# Designing an antibody Fv against a Bradyrhizobium DUF6894 family protein

Target (residues named without a prefix): MTGTNEMLFYIQHPGEVPAEGTDLEGVDFDDVETVLLETADAALAIARDRLEPSTTNVSLEVRSDDGRVGQVTVSVLIERG

Starting Fv (heavy chain H: and light chain L:, each numbered sequentially): VH: QVQLVQSGAELKKPGSSVKVSCKASGYKNHFVYINWVKQAPGQGLEWIGRIFVLILETHYNQDFKDKATLTVDKSTNTAYMELSSLRSEDTAVYYCARTRRYESPDWGQGTLVTVSS VL: DIQMTQSPSTLSASVGDRVTITCKASENIYNYLSWYQQKPGKAPKLLIYGASSLQTGVPSRFSGSGSGTDFTLTISSLQPDDFATYYCGQDFRGTDTFGQGTKVEVK

This is the structural model for those sequences.
């Protein structure tokens, strides 16, 4: 008997068609707010790895069995002057 | 507490391949990087690459792009590094290291890969 | 790739000495520099991150300074446990890279 109220989410690139290596197992979180914040933390880490002198963009889509939950976008724009 | 346990030492012939495993125990978290580091005998540390476990996104040292392949089996919480076309200069201890923002990294114990004829 | 050059490669010292190890980056890495200690047969241990922030559990005799391209690890009063090899490493962008290491050994 479980007392957990976990929801299953899938994190992927926006508009991605499932492919080998895509997160097909999903991740469990208590609620939508939590998964979105954890996805934002992940997007920030990926953006850090991808930094470019001008523009860096990272977008991750969050889905559930009920469809699209939301999307996190990190954009870094470097403008001189 | 997270422990990273790597597979045992390997003795390989030139031209073959090897797959080193790195199993995390005691904790399952996909919001982490698994890094791989090479240390040849008597030499310094060389970063091979990392894989972000959640979406399996890889980032490689250019010198290892055609040598190493990083994967993760999420169901077993195990990261893998495969080294192809082994040569004597691939002889080294290979470490995995789990990193997450704001936390000290956890290191595996290292795996000695020896390549000799 | 951002290259990291450490000096000296080997340093002979006595307990109580002040030890200074330098690390130079081939381009500006701001403060994205860590220092590691490694003993034979062991994985590296993080000492300093963000160029100057002391990792939890690391003795206060260790300190880091510098930014940009020039960085320094200092051991204010060398202890017997401090004989080891030290590496700097950068994670600013691109390929993570390490210095070649500095072995601190008994004089």
């Amino acid at each position: 008997m479980t007392g957990t109220n976990e929801m299953l989410f899938y994190i992927q690139h926006p508009g991605e068609v499932p492919a080998e290596g895509t997160d097909l197992e999903g991740v469990d979180f208590d609620d939508v707010e939590t998964v979105l914040l954890e996805t934002a933390d992940a997007a920030l880490a990926i953006a850090r790895d991808r930094l470019e002198p001008s523009t860096t963009n990272v977008s991750l889509e969050v889905r559930s069995d009920d469809g699209r939950v939301g999307q996190v976008t990190v954009s870094v724009l470097i403008e001189r002057g | 507490q997270v422990q990273l346990v790597q597979s045992g030492a390997e003795l390989k012939k030139p031209g073959s391949s090897v797959k080193v495993s790195c199993k995390a125990s005691g904790y399952k978290n996909h919001f982490v990087y698994i890094n791989w580091v090479k240390q040849a005998p008597g030499q310094g540390l060389e970063w091979i690459g990392r894989i972000f476990v959640l979406i399996l996104e890889t980032h490689y040292n250019q010198d290892f792009k055609d040598k190493a392949t990083l994967t993760v089996d999420k169901s077993t919480n195990t990261a893998y590094m495969e080294l192809s076309s082994l040569r004597s200069e691939d002889t080294a201890v290979y470490y995995c290291a789990r990193t997450r923002r704001y936390e000290s990294p956890d290191w595996g114990q290292g795996t000695l890969v020896t390549v000799s004829s | 790739d951002i290259q990291m050059t450490q000096s000296p490669s080997t340093l002979s010292a006595s307990v109580g000495d002040r030890v200074t190890i330098t690390c130079k980056a081939s381009e500006n890495i701001y403060n994205y520099l860590s220092w590691y200690q490694q003993k034979p047969g062991k994985a590296p241990k993080l000492l300093i991150y963000g160029a100057s922030s002391l990792q939890t559990g690391v003795p206060s005799r260790f300190s880091g300074s510098g930014s940009g391209t020039d960085f320094t690890l200092t051991i204010s009063s060398l202890q017997p446990d401090d004989f080891a090899t030290y590496y700097c490493g950068q994670d600013f962008r691109g390929t993570d890279t390490f210095g070649q290491g500095t072995k601190v050994e008994v004089k």

Every structure here is a model, so read each effect on binding as a prediction rather than a measurement.

## Design 1

Would you expect H:H30N + H:F52H + H:L56D to loosen the binder's hold on the target? No, the predicted hold is about unchanged.

The starting Fv has no reliably modeled position on the target. Here H:Asn30 rests against Val27, H:His52 grazes Ala42 and Ile46, and H:Asp56 finds no lasting partner. The start remains the template, the best design so far.

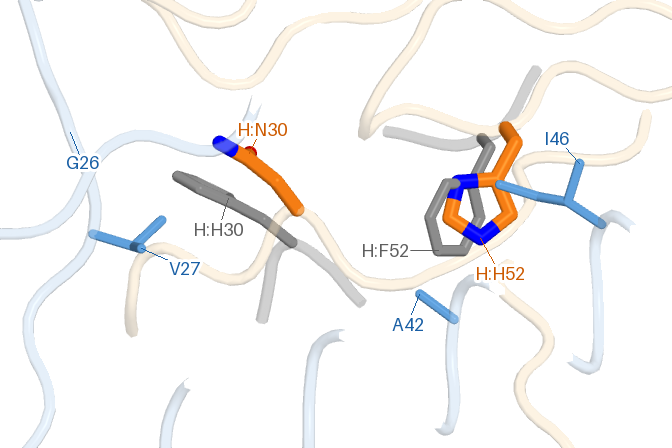
H:F52H and H:H30N near Val27, Ala42 and Ile46, with old side chains gray, new ones orange and target residues blue. Only one of the repeated predictions is pictured each time, with dashes for its possible hydrogen bonds; only those that persist from model to model count as bonds in the text.

## Design 2

Is predicted binding better after H:F31K + H:L54M, or not? Not better; it is much the same.

In CDR-H1, H:Lys31 forms salt bridges with Glu38 and Asp41. In CDR-H2, H:Met54 lies against Ile11, Phe29 and Glu38. These plausible pairings bring no clear gain, so the template stays.

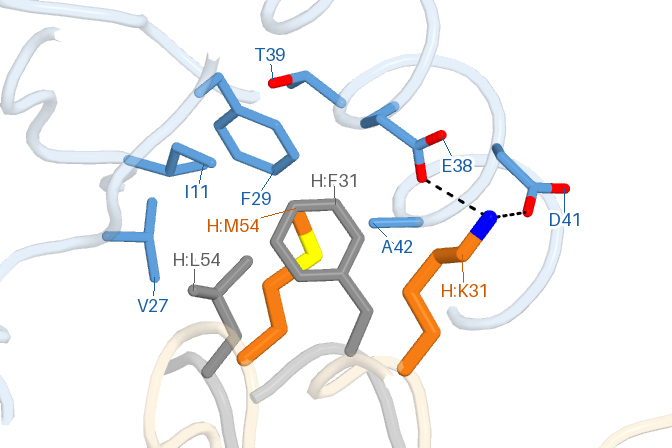
H:L54M and H:F31K near Ile11, Phe29, Glu38 and Asp41.

## Design 3

If H:R100Y + H:R101H were made, would binding suffer? No, it is predicted to hold steady.

Both new CDR-H3 residues hydrogen-bond to Asp41, but they replace positive charges that could suit this acidic helix. Neither is kept.

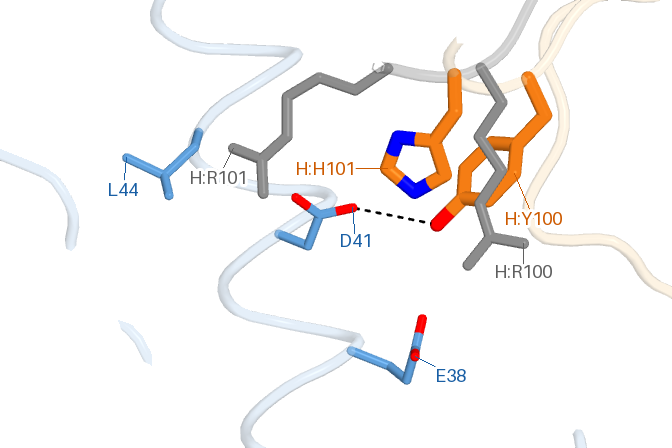
H:R101H and H:R100Y near Glu38, Asp41 and Leu44.

## Design 4

True or false: compared with the template, H:F31H + H:E57F + H:R101N changes binding very little. False; predicted binding deteriorates.

Neither version docks convincingly, so contacts cannot explain the decline. The template stands.

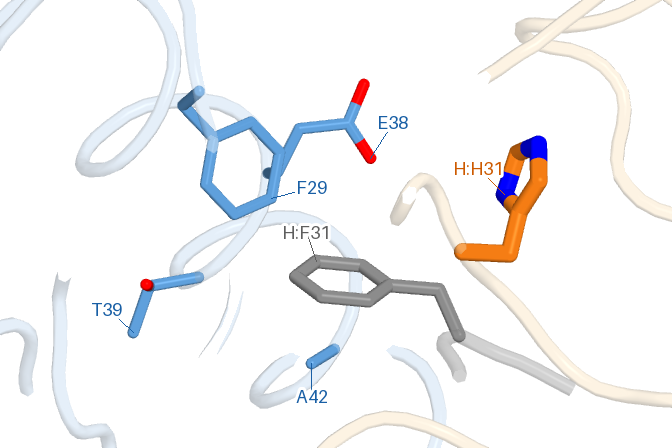
H:F31H near Phe29, Glu38, Thr39 and Ala42.

## Design 5

Does H:V32H + H:Y33A + L:Y30L improve predicted binding? Yes, and this becomes the template.

None of the new CDR-H1 or CDR-L1 residues touches the target consistently, yet the Fv now adopts a defined pose. Removing bulky tyrosines may let neighboring loops settle, though the contacts do not show this.

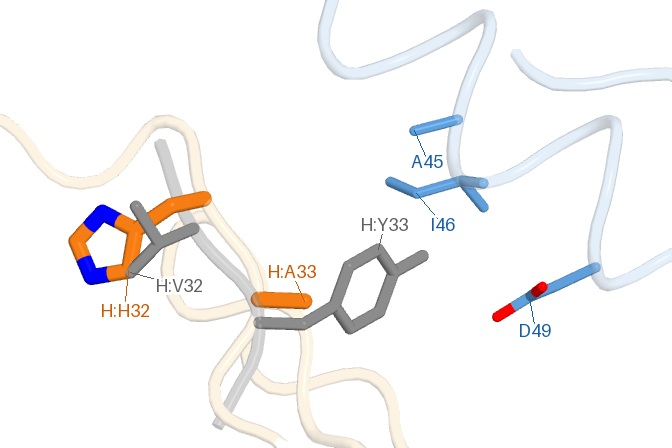
H:Y33A and H:V32H near Ala45, Ile46 and Asp49.

## Design 6

Would you expect H:F52H + H:I55V to loosen the hold? No, the modeled hold tightens greatly, and both substitutions carry forward.

H:His52 keeps the phenylalanine's packing against Ala45, Ile46 and Asp49, and its polar ring adds a hydrogen bond to Asp49. That bond, absent in design 1, may explain part of the gain. The smaller H:Val55 retains Ile46 but leaves Leu60. Elsewhere, H:Phe31 reaches Ala42, H:Arg100 pairs with Asp41, and L:Arg93 meets Leu51.

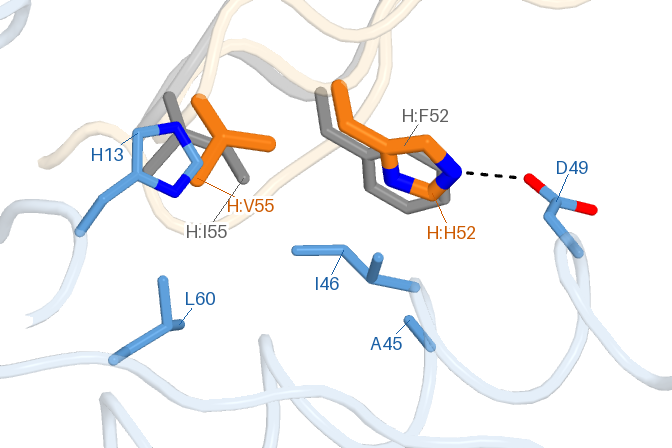
H:F52H and H:I55V near Ala45, Ile46, Asp49 and Leu60.

## Design 7

Is binding better after H:L56G + L:Y32K + L:D91S, or not? Not better. It is predicted to be worse, so the template stays.

L:Tyr32 hydrogen-bonds to Arg48, whereas L:Lys32 sets a positive charge beside it, probably causing repulsion. H:Gly56 also gives up the leucine's contact with Thr22. L:Ser91, like the aspartate, only brushes Arg48.

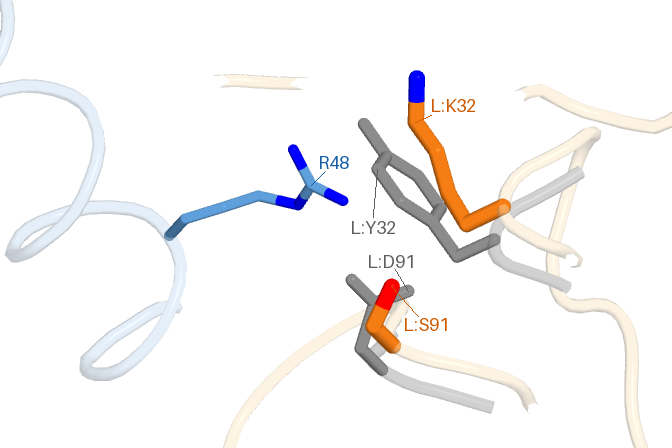
L:Y32K and L:D91S near Arg48.

## Design 8

If H:R50Y + L:F92D were made, would binding suffer? Yes, severely in the prediction, and both are dropped.

In the template, H:Arg50 forms a salt bridge with Asp49, and L:Phe92 makes a backbone hydrogen bond with Arg48. The variant no longer docks reliably. Losing the charge pair is a likely cause, but L:Asp92 may contribute.

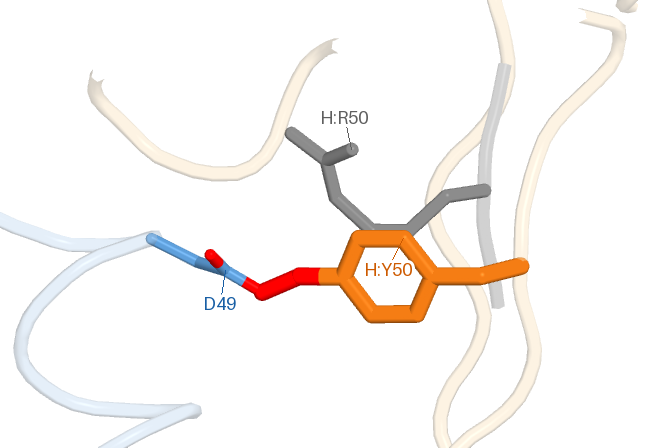
H:R50Y near Asp49.

## Design 9

True or false: H:H52F + L:R93Y changes binding very little. False; computed binding deteriorates, and the template remains.

H:Phe52 covers the same helical patch as histidine but cannot hydrogen-bond to Asp49. H:His59 picks up a bond there, apparently without compensating. Meanwhile, L:Tyr93 only skims the Leu51 loop that arginine rested against, so either substitution could be responsible.

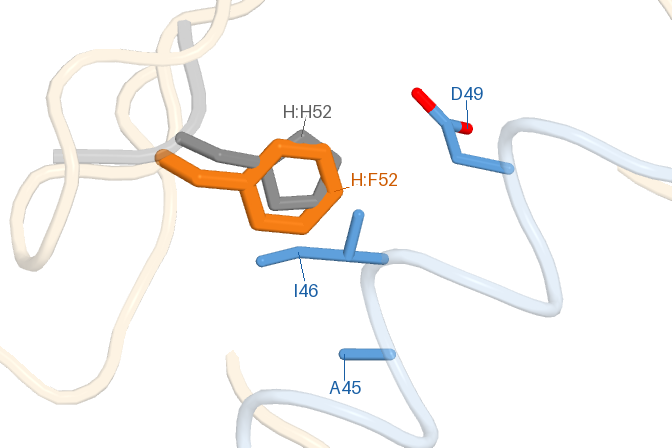
H:H52F near Ala45, Ile46 and Asp49.

## Design 10

Does H:R50G + L:D91P improve binding? No, it makes predicted binding worse, and neither is kept.

Glycine removes the salt bridge to Asp49. L:Pro91 loses a faint contact with Arg48, and L:Tyr32 and L:Phe92 also release that residue, perhaps because proline reshapes CDR-L3.

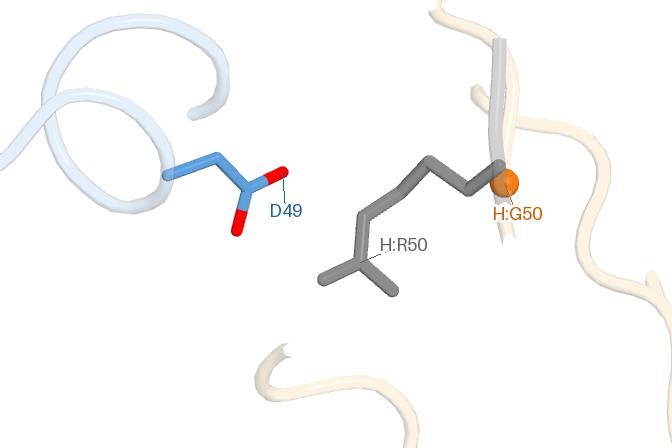
H:R50G near Asp49.

## Design 11

Would you expect H:L54I + H:Y102G + L:N31S to loosen the hold? No, it is predicted to tighten, giving a new template.

H:Ile54 sits against Ile11, as leucine did. H:102 and L:31 have no persistent target contact before or after. H:Val55 gains Gln12 while H:Phe31 loses Ala42, shifts that leave the improvement unexplained.

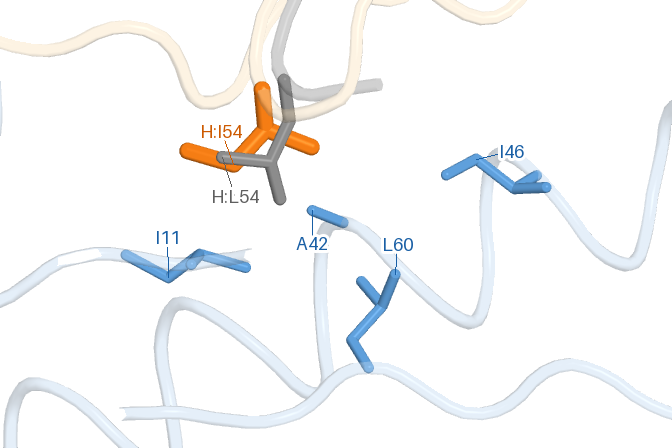
H:L54I near Ile11, Ala42, Ile46 and Leu60.

## Design 12

Is predicted binding better after H:H30Q + H:L56D, or not? Better, yes, and both join the template.

H:Gln30 grazes Phe29 and Glu38, where histidine grazed Glu25 and Val27. H:56 has no stable partner either way. The benefit may be indirect, since nearby H:Lys28 now forms salt bridges with Glu6 and Asp30.

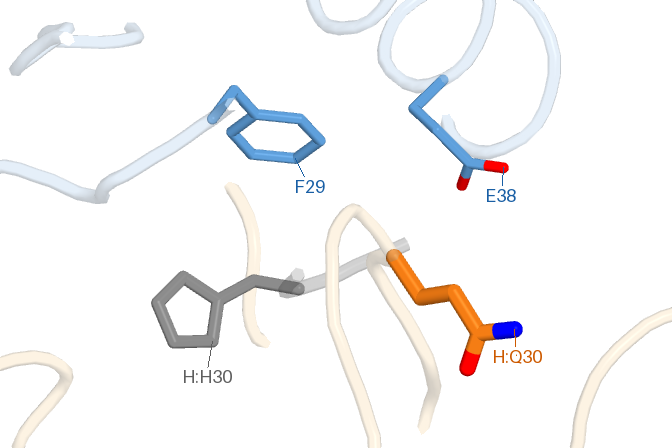
H:H30Q near Phe29 and Glu38, with the old binder overlaid on the new pose.

## Design 13

If H:N29T + H:I54F + L:D91Q were made, would binding suffer? Yes, the model predicts a large loss, so the template stays.

H:Asn29 hydrogen-bonds to Asp30, including its backbone, and nestles against Phe29 and Thr34. Threonine merely brushes Val27. The bulkier H:Phe54 trades Thr39 for Leu60, while L:Gln91 preserves the backbone bond with Arg48. The pose shifts, and H:Phe31 leaves Ile11, Val27 and Phe29.

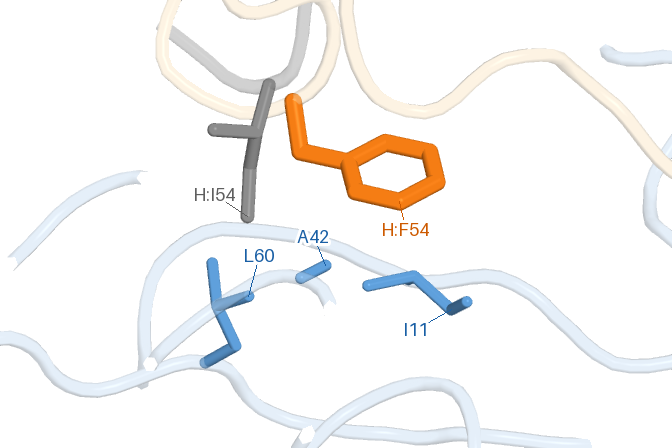
H:I54F near Ile11, Ala42 and Leu60, with the old binder overlaid on the new pose.

## Design 14

True or false: H:N29H + H:H52V + H:H59R changes binding very little. False; predicted binding deteriorates sharply, and the template stands.

H:His29 keeps Phe29 but loses the bonds to Asp30. Nonpolar H:Val52 cannot hydrogen-bond to Asp49, and H:Arg59 simply leans on Asp49 as histidine did. Weakening both ends of the interface probably accounts for the drop.

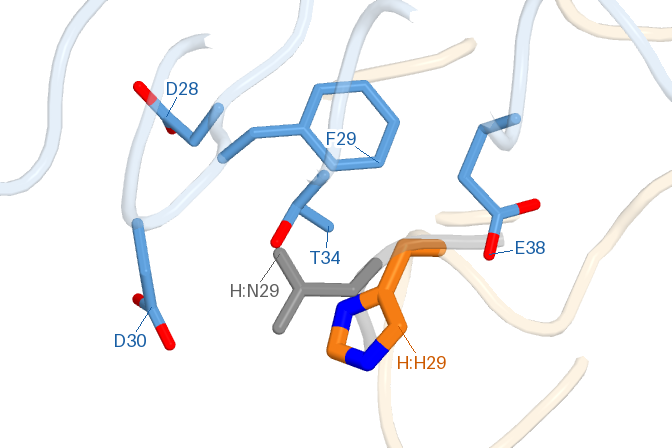
H:N29H near Phe29, Asp30 and Thr34.

## Design 15

Does H:N29Y + H:R100K + L:F92L improve predicted binding? No, it makes binding worse, and none is kept.

H:Lys100 preserves the arginine's salt bridge, which in this template is with Glu38. L:Leu92 retains the backbone bond with Arg48. Suspicion therefore falls on H:Tyr29, which touches Phe29 but abandons Asp30. H:Lys28 also loses Glu6.

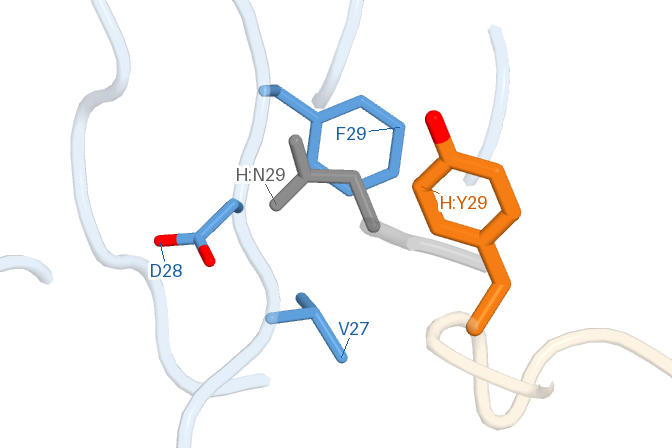
H:N29Y near Val27, Asp28 and Phe29, with the old binder overlaid on the new pose.

## Design 16

Would you expect H:N29V + H:I54L to loosen the hold? Yes, the predicted hold loosens greatly, so the template remains.

H:Val29 lacks asparagine's hydrogen-bonding amide and falls away from the target, while H:Lys28 loses its salt bridges. H:Leu54 keeps Ile11 but exchanges Thr39 and Ala42 for Leu60, suggesting that branching affects the fit here.

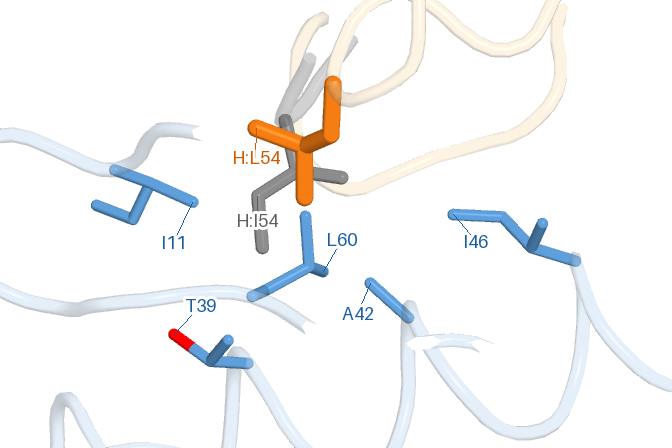
H:I54L near Ile11, Thr39, Ala42 and Leu60.

## Design 17

Is binding better after H:F31Y + L:G94L, or not? Not better. It is predicted to be far worse, and both are dropped.

H:Phe31 fills a largely hydrophobic site formed by Ile11, Val27, Phe29, Glu38, Thr39 and Ala42. Tyrosine loses Val27, Thr39 and the backbone bond with Glu38, perhaps because its hydroxyl fits poorly. H:Lys28 and H:Asn29 also lose interactions with Asp30. L:Leu94 presses on Asp49, which glycine scarcely reached, and may share the blame.

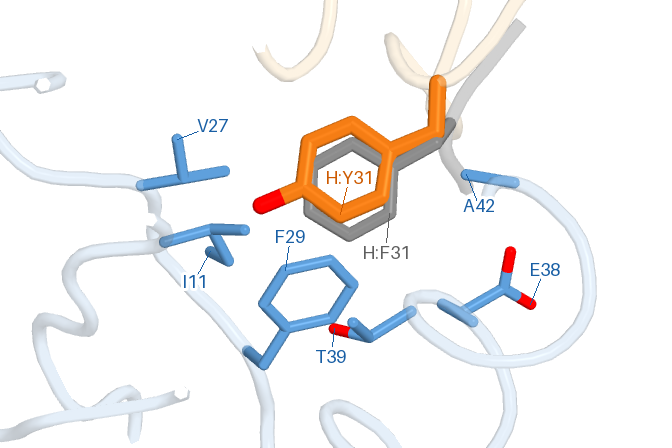
H:F31Y near Ile11, Val27, Phe29, Glu38, Thr39 and Ala42.

## What this target wants from a binder

Design 12 is the best overall, combining the substitutions from designs 5, 6, 11 and 12. It has a confidently modeled interface and far better predicted binding than the start.

Final Fv: VH: QVQLVQSGAELKKPGSSVKVSCKASGYKNQFHAINWVKQAPGQGLEWIGRIHVIVDETHYNQDFKDKATLTVDKSTNTAYMELSSLRSEDTAVYYCARTRRGESPDWGQGTLVTVSS VL: DIQMTQSPSTLSASVGDRVTITCKASENILSYLSWYQQKPGKAPKLLIYGASSLQTGVPSRFSGSGSGTDFTLTISSLQPDDFATYYCGQDFRGTDTFGQGTKVEVK

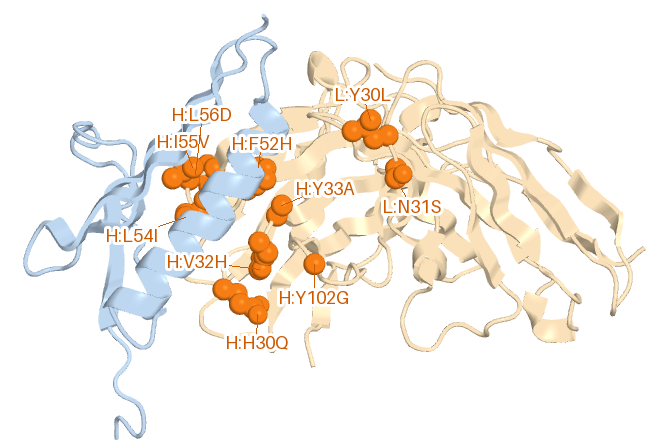
The final complex, with the target pale blue, the binder pale orange and side chains changed from the start as orange spheres.

The predictions favor hydrophobic side chains between the target's strands and helix: H:Phe31, with branched H:Ile54 and H:Val55 against Ile11 and its neighbors.

Around them, the models favor polar partners for acidic residues. H:Asn29 hydrogen-bonds to Asp30, and H:Lys28 pairs with Glu6 and Asp30. H:Arg100 and H:Arg101 meet Glu38 and Asp41. Asp49 takes a positive charge from H:Arg50 and a hydrogen bond from H:His52. On the light chain, L:Tyr32 lies against Arg48, which also makes backbone bonds with L:Asp91 and L:Phe92.

The predictions argue against replacing H:Asn29 or H:Arg50, returning H:52 to a nonpolar residue, adding a hydroxyl to H:Phe31, enlarging H:Ile54, or putting a positive charge at L:32. Every substitution was tested alongside others, so these individual preferences remain inferences.